The target is a Nudix hydrolase domain-containing protein from unclassified Candidatus Izimaplasma.

Target sequence: MEDIMELFYDGVTKDSINKENMRVACRGIVKKDGLYLMVHLKKTDIYTFPGGGIFEGESLDECAKREVLEETGIKVKALKLKISVTEYFIDSTWTNHYFTCEIDDENNVQDLTDEEKELELEVVWKSEEEIFDIFENNMTLHEQGPQVHKREFFGFINSL

Starting nanobody, numbered sequentially along its chain: QVQLQESGGGLVQPGGSLRLSCAASGSNISSNNAGWYRQVPGKERELVATITDDGSTNFADSARGRFTISRGNAKNTVYLQMNNLKPEDTAVYYCWSDLAPSLPLRTWGQGTQVTVSS

The two are predicted to dock like this:
Amino acid sequence: MEDIMELFYDGVTKDSINKENMRVACRGIVKKDGLYLMVHLKKTDIYTFPGGGIFEGESLDECAKREVLEETGIKVKALKLKISVTEYFIDSTWTNHYFTCEIDDENNVQDLTDEEKELELEVVWKSEEEIFDIFENNMTLHEQGPQVHKREFFGFINSL
Amino acid sequence: QVQLQESGGGLVQPGGSLRLSCAASGSNISSNNAGWYRQVPGKERELVATITDDGSTNFADSARGRFTISRGNAKNTVYLQMNNLKPEDTAVYYCWSDLAPSLPLRTWGQGTQVTVSS
């Protein structure tokens, strides 16, 4: 059974959903030694689970696996979809698929995009308590940071 | 650091036209979603037009048929062509662009004033 959560912004209702600009991203939640793998966008002080946009022809599993590898240098396996969070904005619709994953191999090189380098993406490991504090209390340096953290919180809590 | 700078605003008579430009530095705006919002003082920003990374466009009802949005890929610029302007189009116009293709995080320019006055 796939869990789905919908969040409505900008006064959007079910009758005004943007169906022309629909974006899909996939994220991997990896736990090691009681800590969770995250990425920190230092320029915005936003934390997310590693992930990114799907390519045409790519499955959700392939997307999550590729993005975790590209952002963190970690290959993952045993991906299990736990929840999908769809956010409705007036000019776009974004769906993030959250997978729990196991580490396959940690000895690879990051392959960051220019945008990720500009935002100063860094890999961090956080405890569950730190994650709850970050997602609930960190207002960040970007006006949309709390909104991103809210989405990530739903992804995280439903993966436990 | 990504910065957006709007230009092309000004005073115009009803029925006139303006072309707004949004130039980016520190990022390739041509590969990210971008668009225009406008704001009348004391009101929330409202959508005017969007252009996706694949070139698809979307417009608010108030702009449809009068405005067009396009990219100048070689210049890392997004344009808003506004025709048949009306007094209700008077606002500060802000461009925005996503900071990354995988996150709906936006950066905004400082805005350019458009005034349509008889």

Every structure and effect described here comes from computational prediction, and none has been measured.

## Round 1: N32R

Suppose we need a binder at least as good as the starting one. Does N32R clear that bar? Yes, and it is predicted to surpass it.

In CDR1, N32 only grazes target E115. Arginine lies against E115 and forms a salt bridge with E118, so its reach and positive charge probably suit this acidic helix. Although binder N33 loses its hydrogen bond to target R23, the variant becomes the parent sequence.

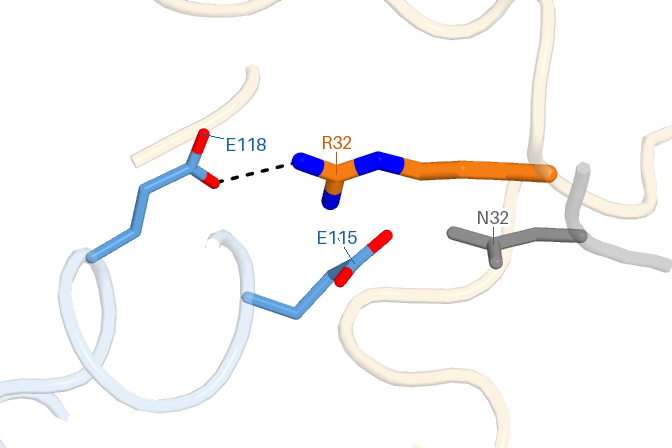
N32R beside target E115 and E118, with the old side chain gray, the new one orange and target residues blue. Throughout, dashed lines are the polar contacts of just the one model drawn; the text counts only contacts that most of the models share.

## Round 2: R106F

Would you expect R106F to destabilise the complex? Yes, the model suggests severely.

R106, in CDR3, forms a salt bridge with target D91, while its backbone hydrogen-bonds to H142 and Q144. Phenylalanine cannot pair with a charge, and its ring may fit poorly in these polar surroundings, but the variant yields no reliable structure to check. We keep R106.

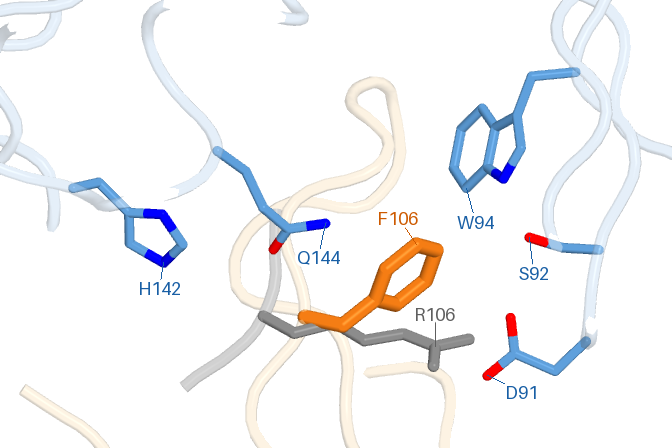
R106F with target D91, S92, W94, H142 and Q144.

## Round 3: R106H

Is R106H tolerated without loss of affinity? No, predicted affinity falls.

Histidine preserves the backbone hydrogen bonds to target H142 and Q144, but not the salt bridge with D91. That loss may matter in this parent sequence, as may the replacement of a flexible chain with a ring. Arginine stays.

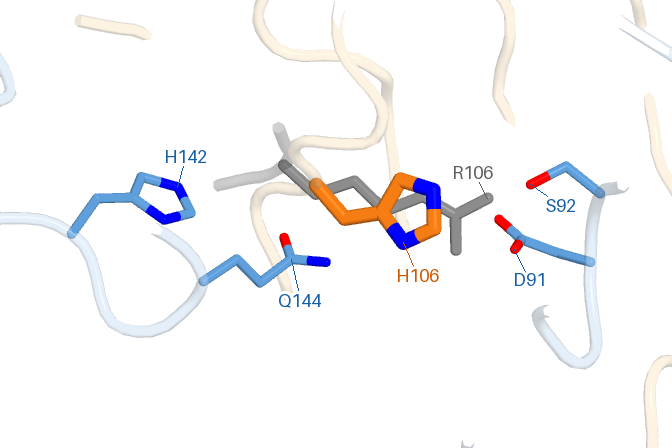
R106H with target D91, S92, H142 and Q144.

## Round 4: L103I

Does L103I hurt binding? No, modelled binding is essentially unchanged.

CDR3 residue L103 sits loosely among target R27, L41, T48, W94 and R151. Isoleucine, equally large and hydrophobic, settles against V148 with no evident benefit, and is not adopted.

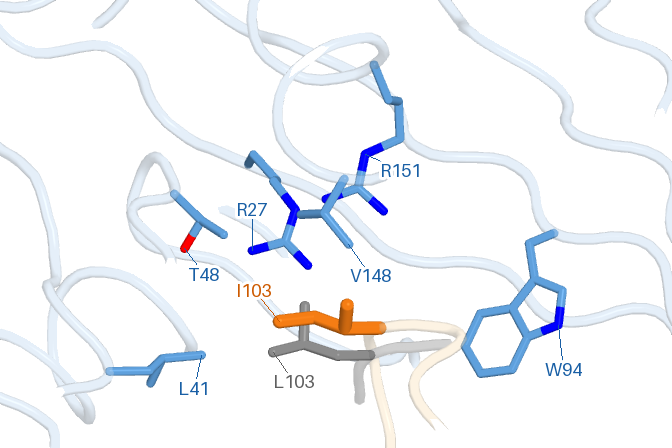
L103I among target R27, L41, T48, W94, V148 and R151.

## Round 5: P104G

What happens to binding in the P104G variant? It is predicted to stay put.

The proline in CDR3 rests against target F89 and W94. Glycine gives up those aromatic contacts but retains the backbone hydrogen bond to Q144, and binder L103 now meets target T48. The proline ring therefore seems dispensable, though the parent sequence keeps it.

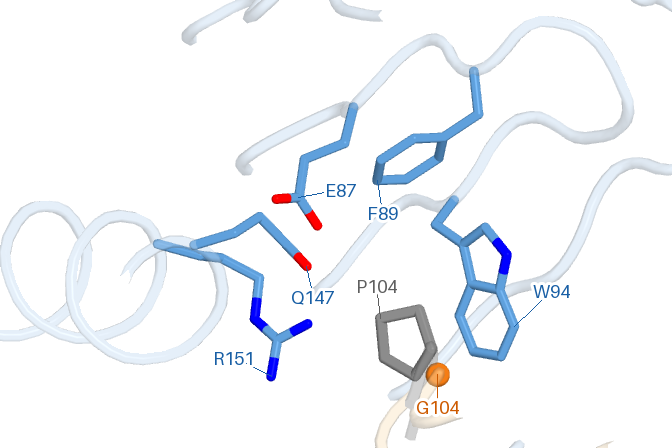
P104G with target E87, F89, W94, Q147 and R151.

## Round 6: S27R and L99F

Does a variant with both S27R and L99F at least equal the parent sequence? No, it is predicted to fall short.

In the parent sequence, CDR1 residue S27 hydrogen-bonds to target E118, and CDR3 residue L99 leans on H142. Both replacements are bulkier, but the model cannot place this variant with confidence, and this round alone cannot assign blame to either. Neither is kept.

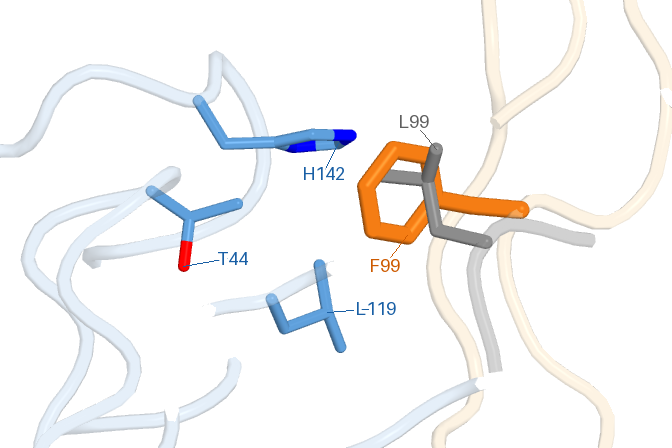
L99F, one of the paired substitutions, with target T44, L119 and H142.

## Round 7: L105K

Is L105K likely to destabilise the complex? Yes, a large loss of stability is predicted.

L105, in CDR3, nestles among target I46, H142, Q144 and V148. Lysine would bring a charge into this partly hydrophobic site, and the cost of burying it is a plausible explanation, although no dependable structure emerges. Leucine remains.

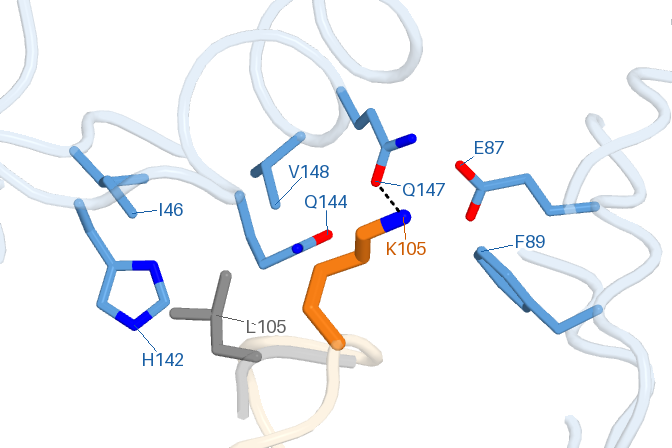
L105K among target I46, E87, F89, H142, Q144, Q147 and V148.

## Round 8: N58H

Can the binder take N58H without losing affinity? Yes, computed affinity is about the same.

In CDR2, N58 makes only glancing contact with target E20, whereas histidine hydrogen-bonds to it. A new hydrogen bond need not bring a gain, perhaps because it replaces bonds to water. The parent sequence is unchanged.

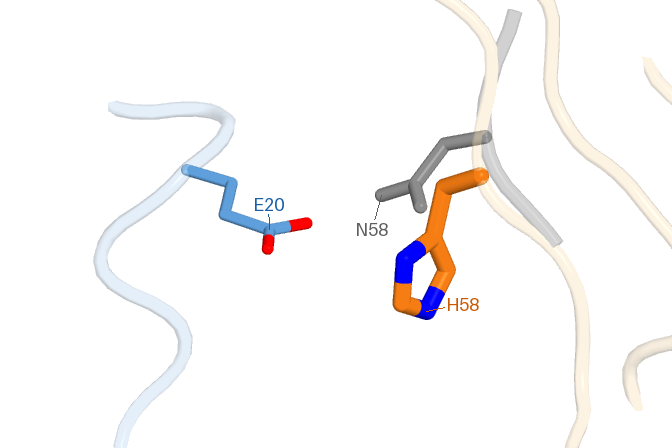
N58H beside target E20.

## Round 9: A100L

Does A100L harm binding? No, it is predicted to help.

The small alanine in CDR3 hardly reaches target E115 and L119. Leucine contacts both, along with L41 and E116, apparently filling spare room between a strand and the acidic helix. Elsewhere, binder N33 and D53 regain their polar contacts with target R23. A100L joins N32R in the parent sequence.

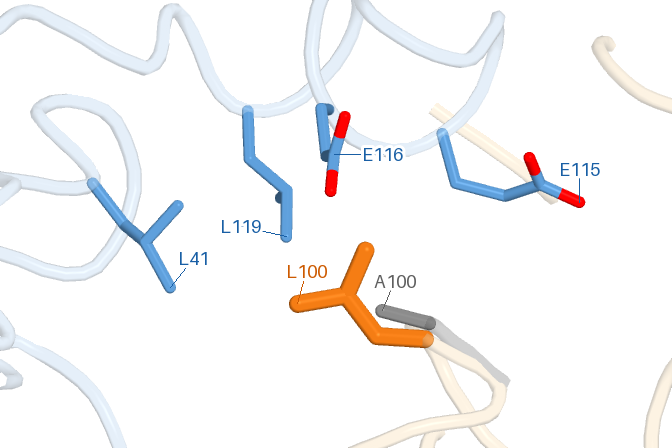
A100L with target L41, E115, E116 and L119.

## Round 10: L99F

What does L99F do to binding on its own? Predicted binding drops sharply.

In the current parent sequence, L99 only brushes target T44, E115, L119 and H142. Light contact does not guarantee room for a rigid ring: phenylalanine may crowd the site or disturb CDR3, though the structure is too uncertain to tell. This substitution could also account for the result of round 6, leaving the effect of S27R unknown. We keep L99.

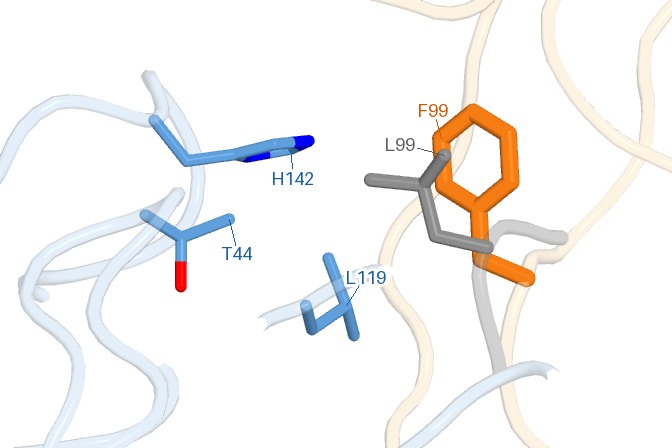
L99F with target T44, L119 and H142.

## Round 11: P104R

If we want to do at least as well as the parent sequence, will P104R serve? Yes, it is predicted to do better.

Arginine preserves proline's contacts with target F89 and W94 and the backbone hydrogen bond to Q144. It adds a salt bridge with D91 and a hydrogen bond to S92. Since glycine was neutral here, the gain probably comes from these polar additions, even as the binder's bonds to target R23 disappear again. P104R is carried forward.

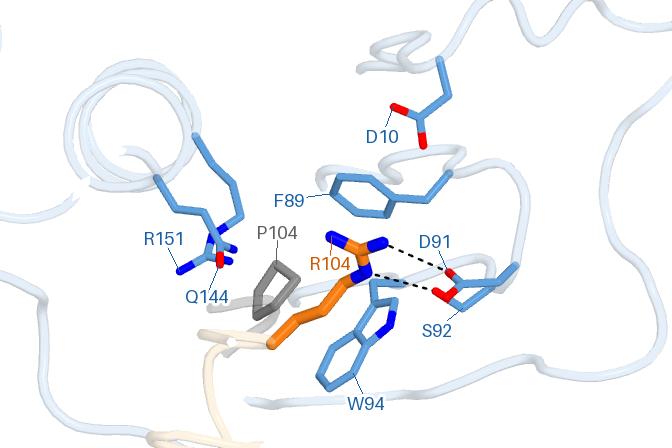
P104R with target D10, F89, D91, S92, W94, Q144 and R151.

## Round 12: S102D

Should S102D make the complex less stable? No, modelled stability stays about the same.

S102, in CDR3, lightly touches target R27, G52 and W94. Aspartate presses against G52 and hydrogen-bonds to the backbone of G53, but sits near the negative charge of E67. Binder E44 also approaches target D10, another pairing of like charges. Attraction and repulsion may cancel, and serine stays.

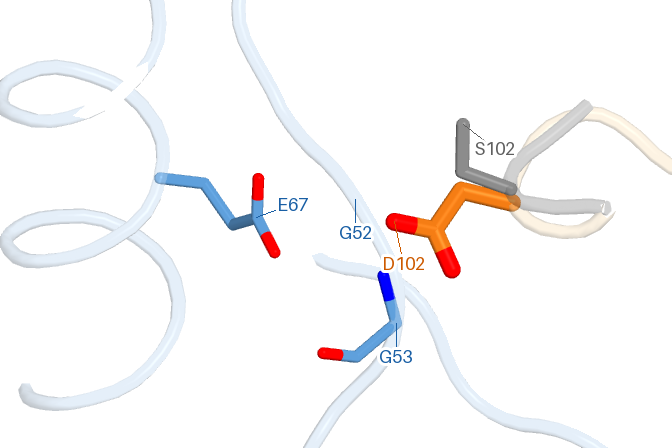
S102D with target G52, G53 and E67.

## Round 13: L100M

Does affinity survive L100M? Yes, it is predicted to hold level.

Methionine maintains leucine's contacts with target L41 and L119 while trading E115 for E116. Either sizeable hydrophobic side chain seems able to fill this space. With nothing gained, we keep leucine.

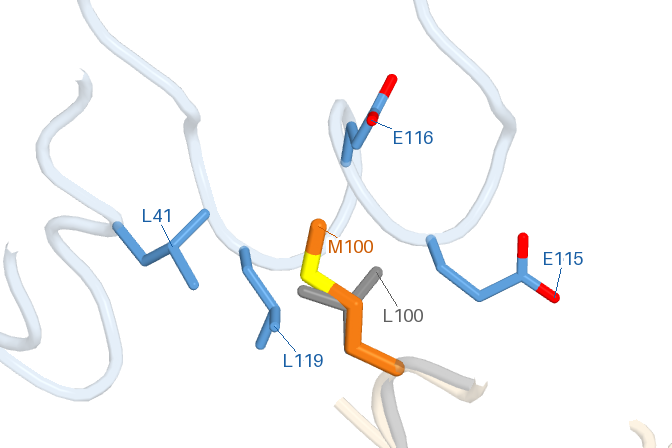
L100M with target L41, E115, E116 and L119.

## Round 14: N58F and P101A

Do N58F and P101A together hurt binding? No, the model suggests they help.

Where N58 skimmed target E20, phenylalanine lies against D91. In CDR3, P101 rested on target E115, and alanine now hydrogen-bonds to it through the backbone, which has an amide hydrogen that proline lacks. Other contacts shift too: binder R45 forms a salt bridge with target E143, and binder T50 gains a hydrogen bond to D91 as Y37 loses its own. We cannot divide the credit between the substitutions, and both enter the parent sequence.

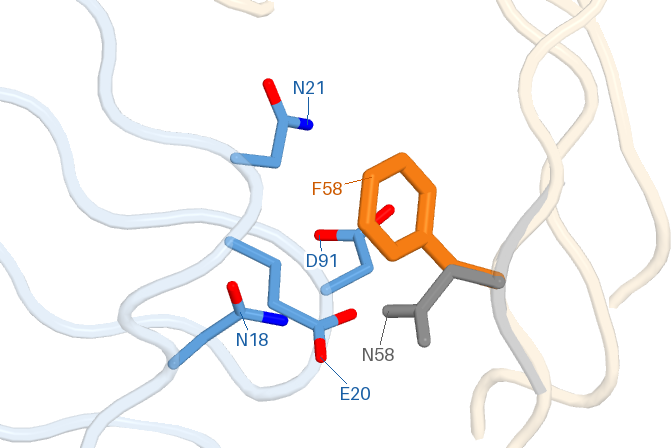
N58F with target N18, E20, N21 and D91, the old binder laid onto the new pose.

## Round 15: L99S

How does binding respond to L99S? It is predicted to go down.

L99 now sits against target L119, which the small, polar serine scarcely reaches. Nearby, binder L100 loses contact with target L41, and A101 loses its hydrogen bond to E115. With phenylalanine also unfavorable, position 99 seems to need a medium-sized aliphatic side chain, perhaps to support the loop. Leucine is retained.

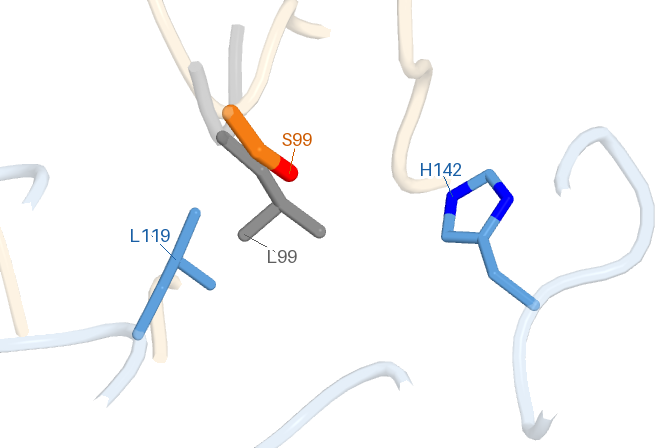
L99S with target L119 and H142.

## Round 16: L103V

Does L103V meet the standard of the parent sequence? Yes, it is predicted to match it.

Leucine contacts target T48, while valine, like isoleucine earlier, contacts V148. The site appears to accept any of these aliphatic shapes, and L103 stays.

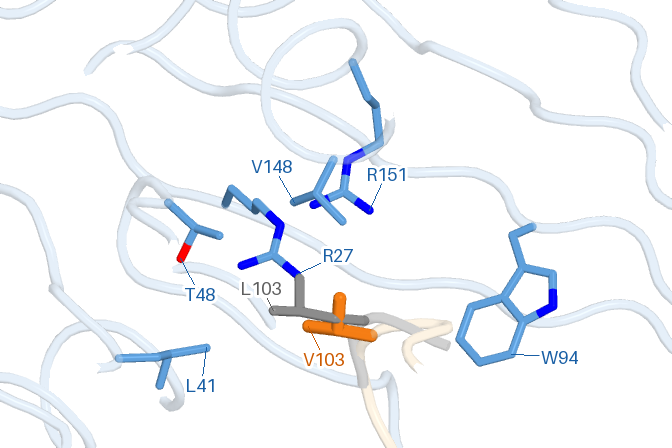
L103V among target R27, L41, T48, W94, V148 and R151.

## Round 17: R106Q

Would you expect R106Q to weaken the complex? No, predicted stability hardly changes.

Glutamine keeps the backbone hydrogen bonds to target H142 and Q144 and loses the salt bridge with D91, just as histidine did. Why the different outcome? The parent sequence now has R104 paired with D91, which may make R106's charge less necessary. Alternatively, a flexible polar chain may fit better than a ring. R106Q is not adopted.

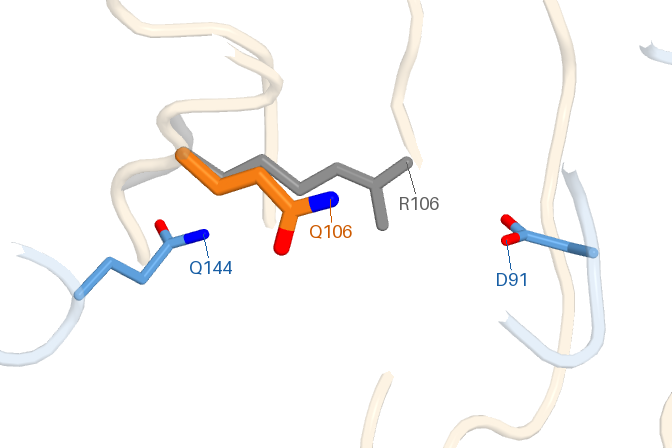
R106Q with target D91 and Q144.

## What the target wants

The best design comes from round 14 and carries N32R, N58F, A100L, P101A and P104R. Its interface is modelled with confidence, and it is predicted to bind far better than the starting nanobody.

Final sequence: QVQLQESGGGLVQPGGSLRLSCAASGSNISSRNAGWYRQVPGKERELVATITDDGSTFFADSARGRFTISRGNAKNTVYLQMNNLKPEDTAVYYCWSDLLASLRLRTWGQGTQVTVSS

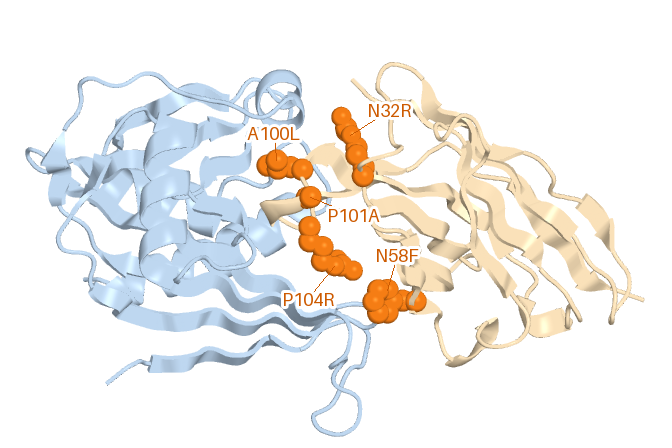
The whole final complex, with the target pale blue, the binder pale orange and side chains that differ from the start as orange spheres.

The predictions favor a binder that meets the target's acidic residues with arginine: R32 at target E115 and E118, and R104 at D91, where it also lies against F89 and W94. Binder position 106 makes backbone hydrogen bonds to target H142 and Q144 and suits arginine or, at least in the final design, glutamine. F58 and A101 are favored as a pair.

CDR3 carries most of the hydrophobic contact. The predictions favor leucine at 99 beside target L119, leucine or methionine at 100 against L41 and L119, and leucine at 105 by I46 and H142. Position 103 accepts leucine, isoleucine or valine, and aspartate at 102 offers no advantage over serine. The changes to avoid are phenylalanine or serine at 99, lysine at 105, and phenylalanine or histidine at 106.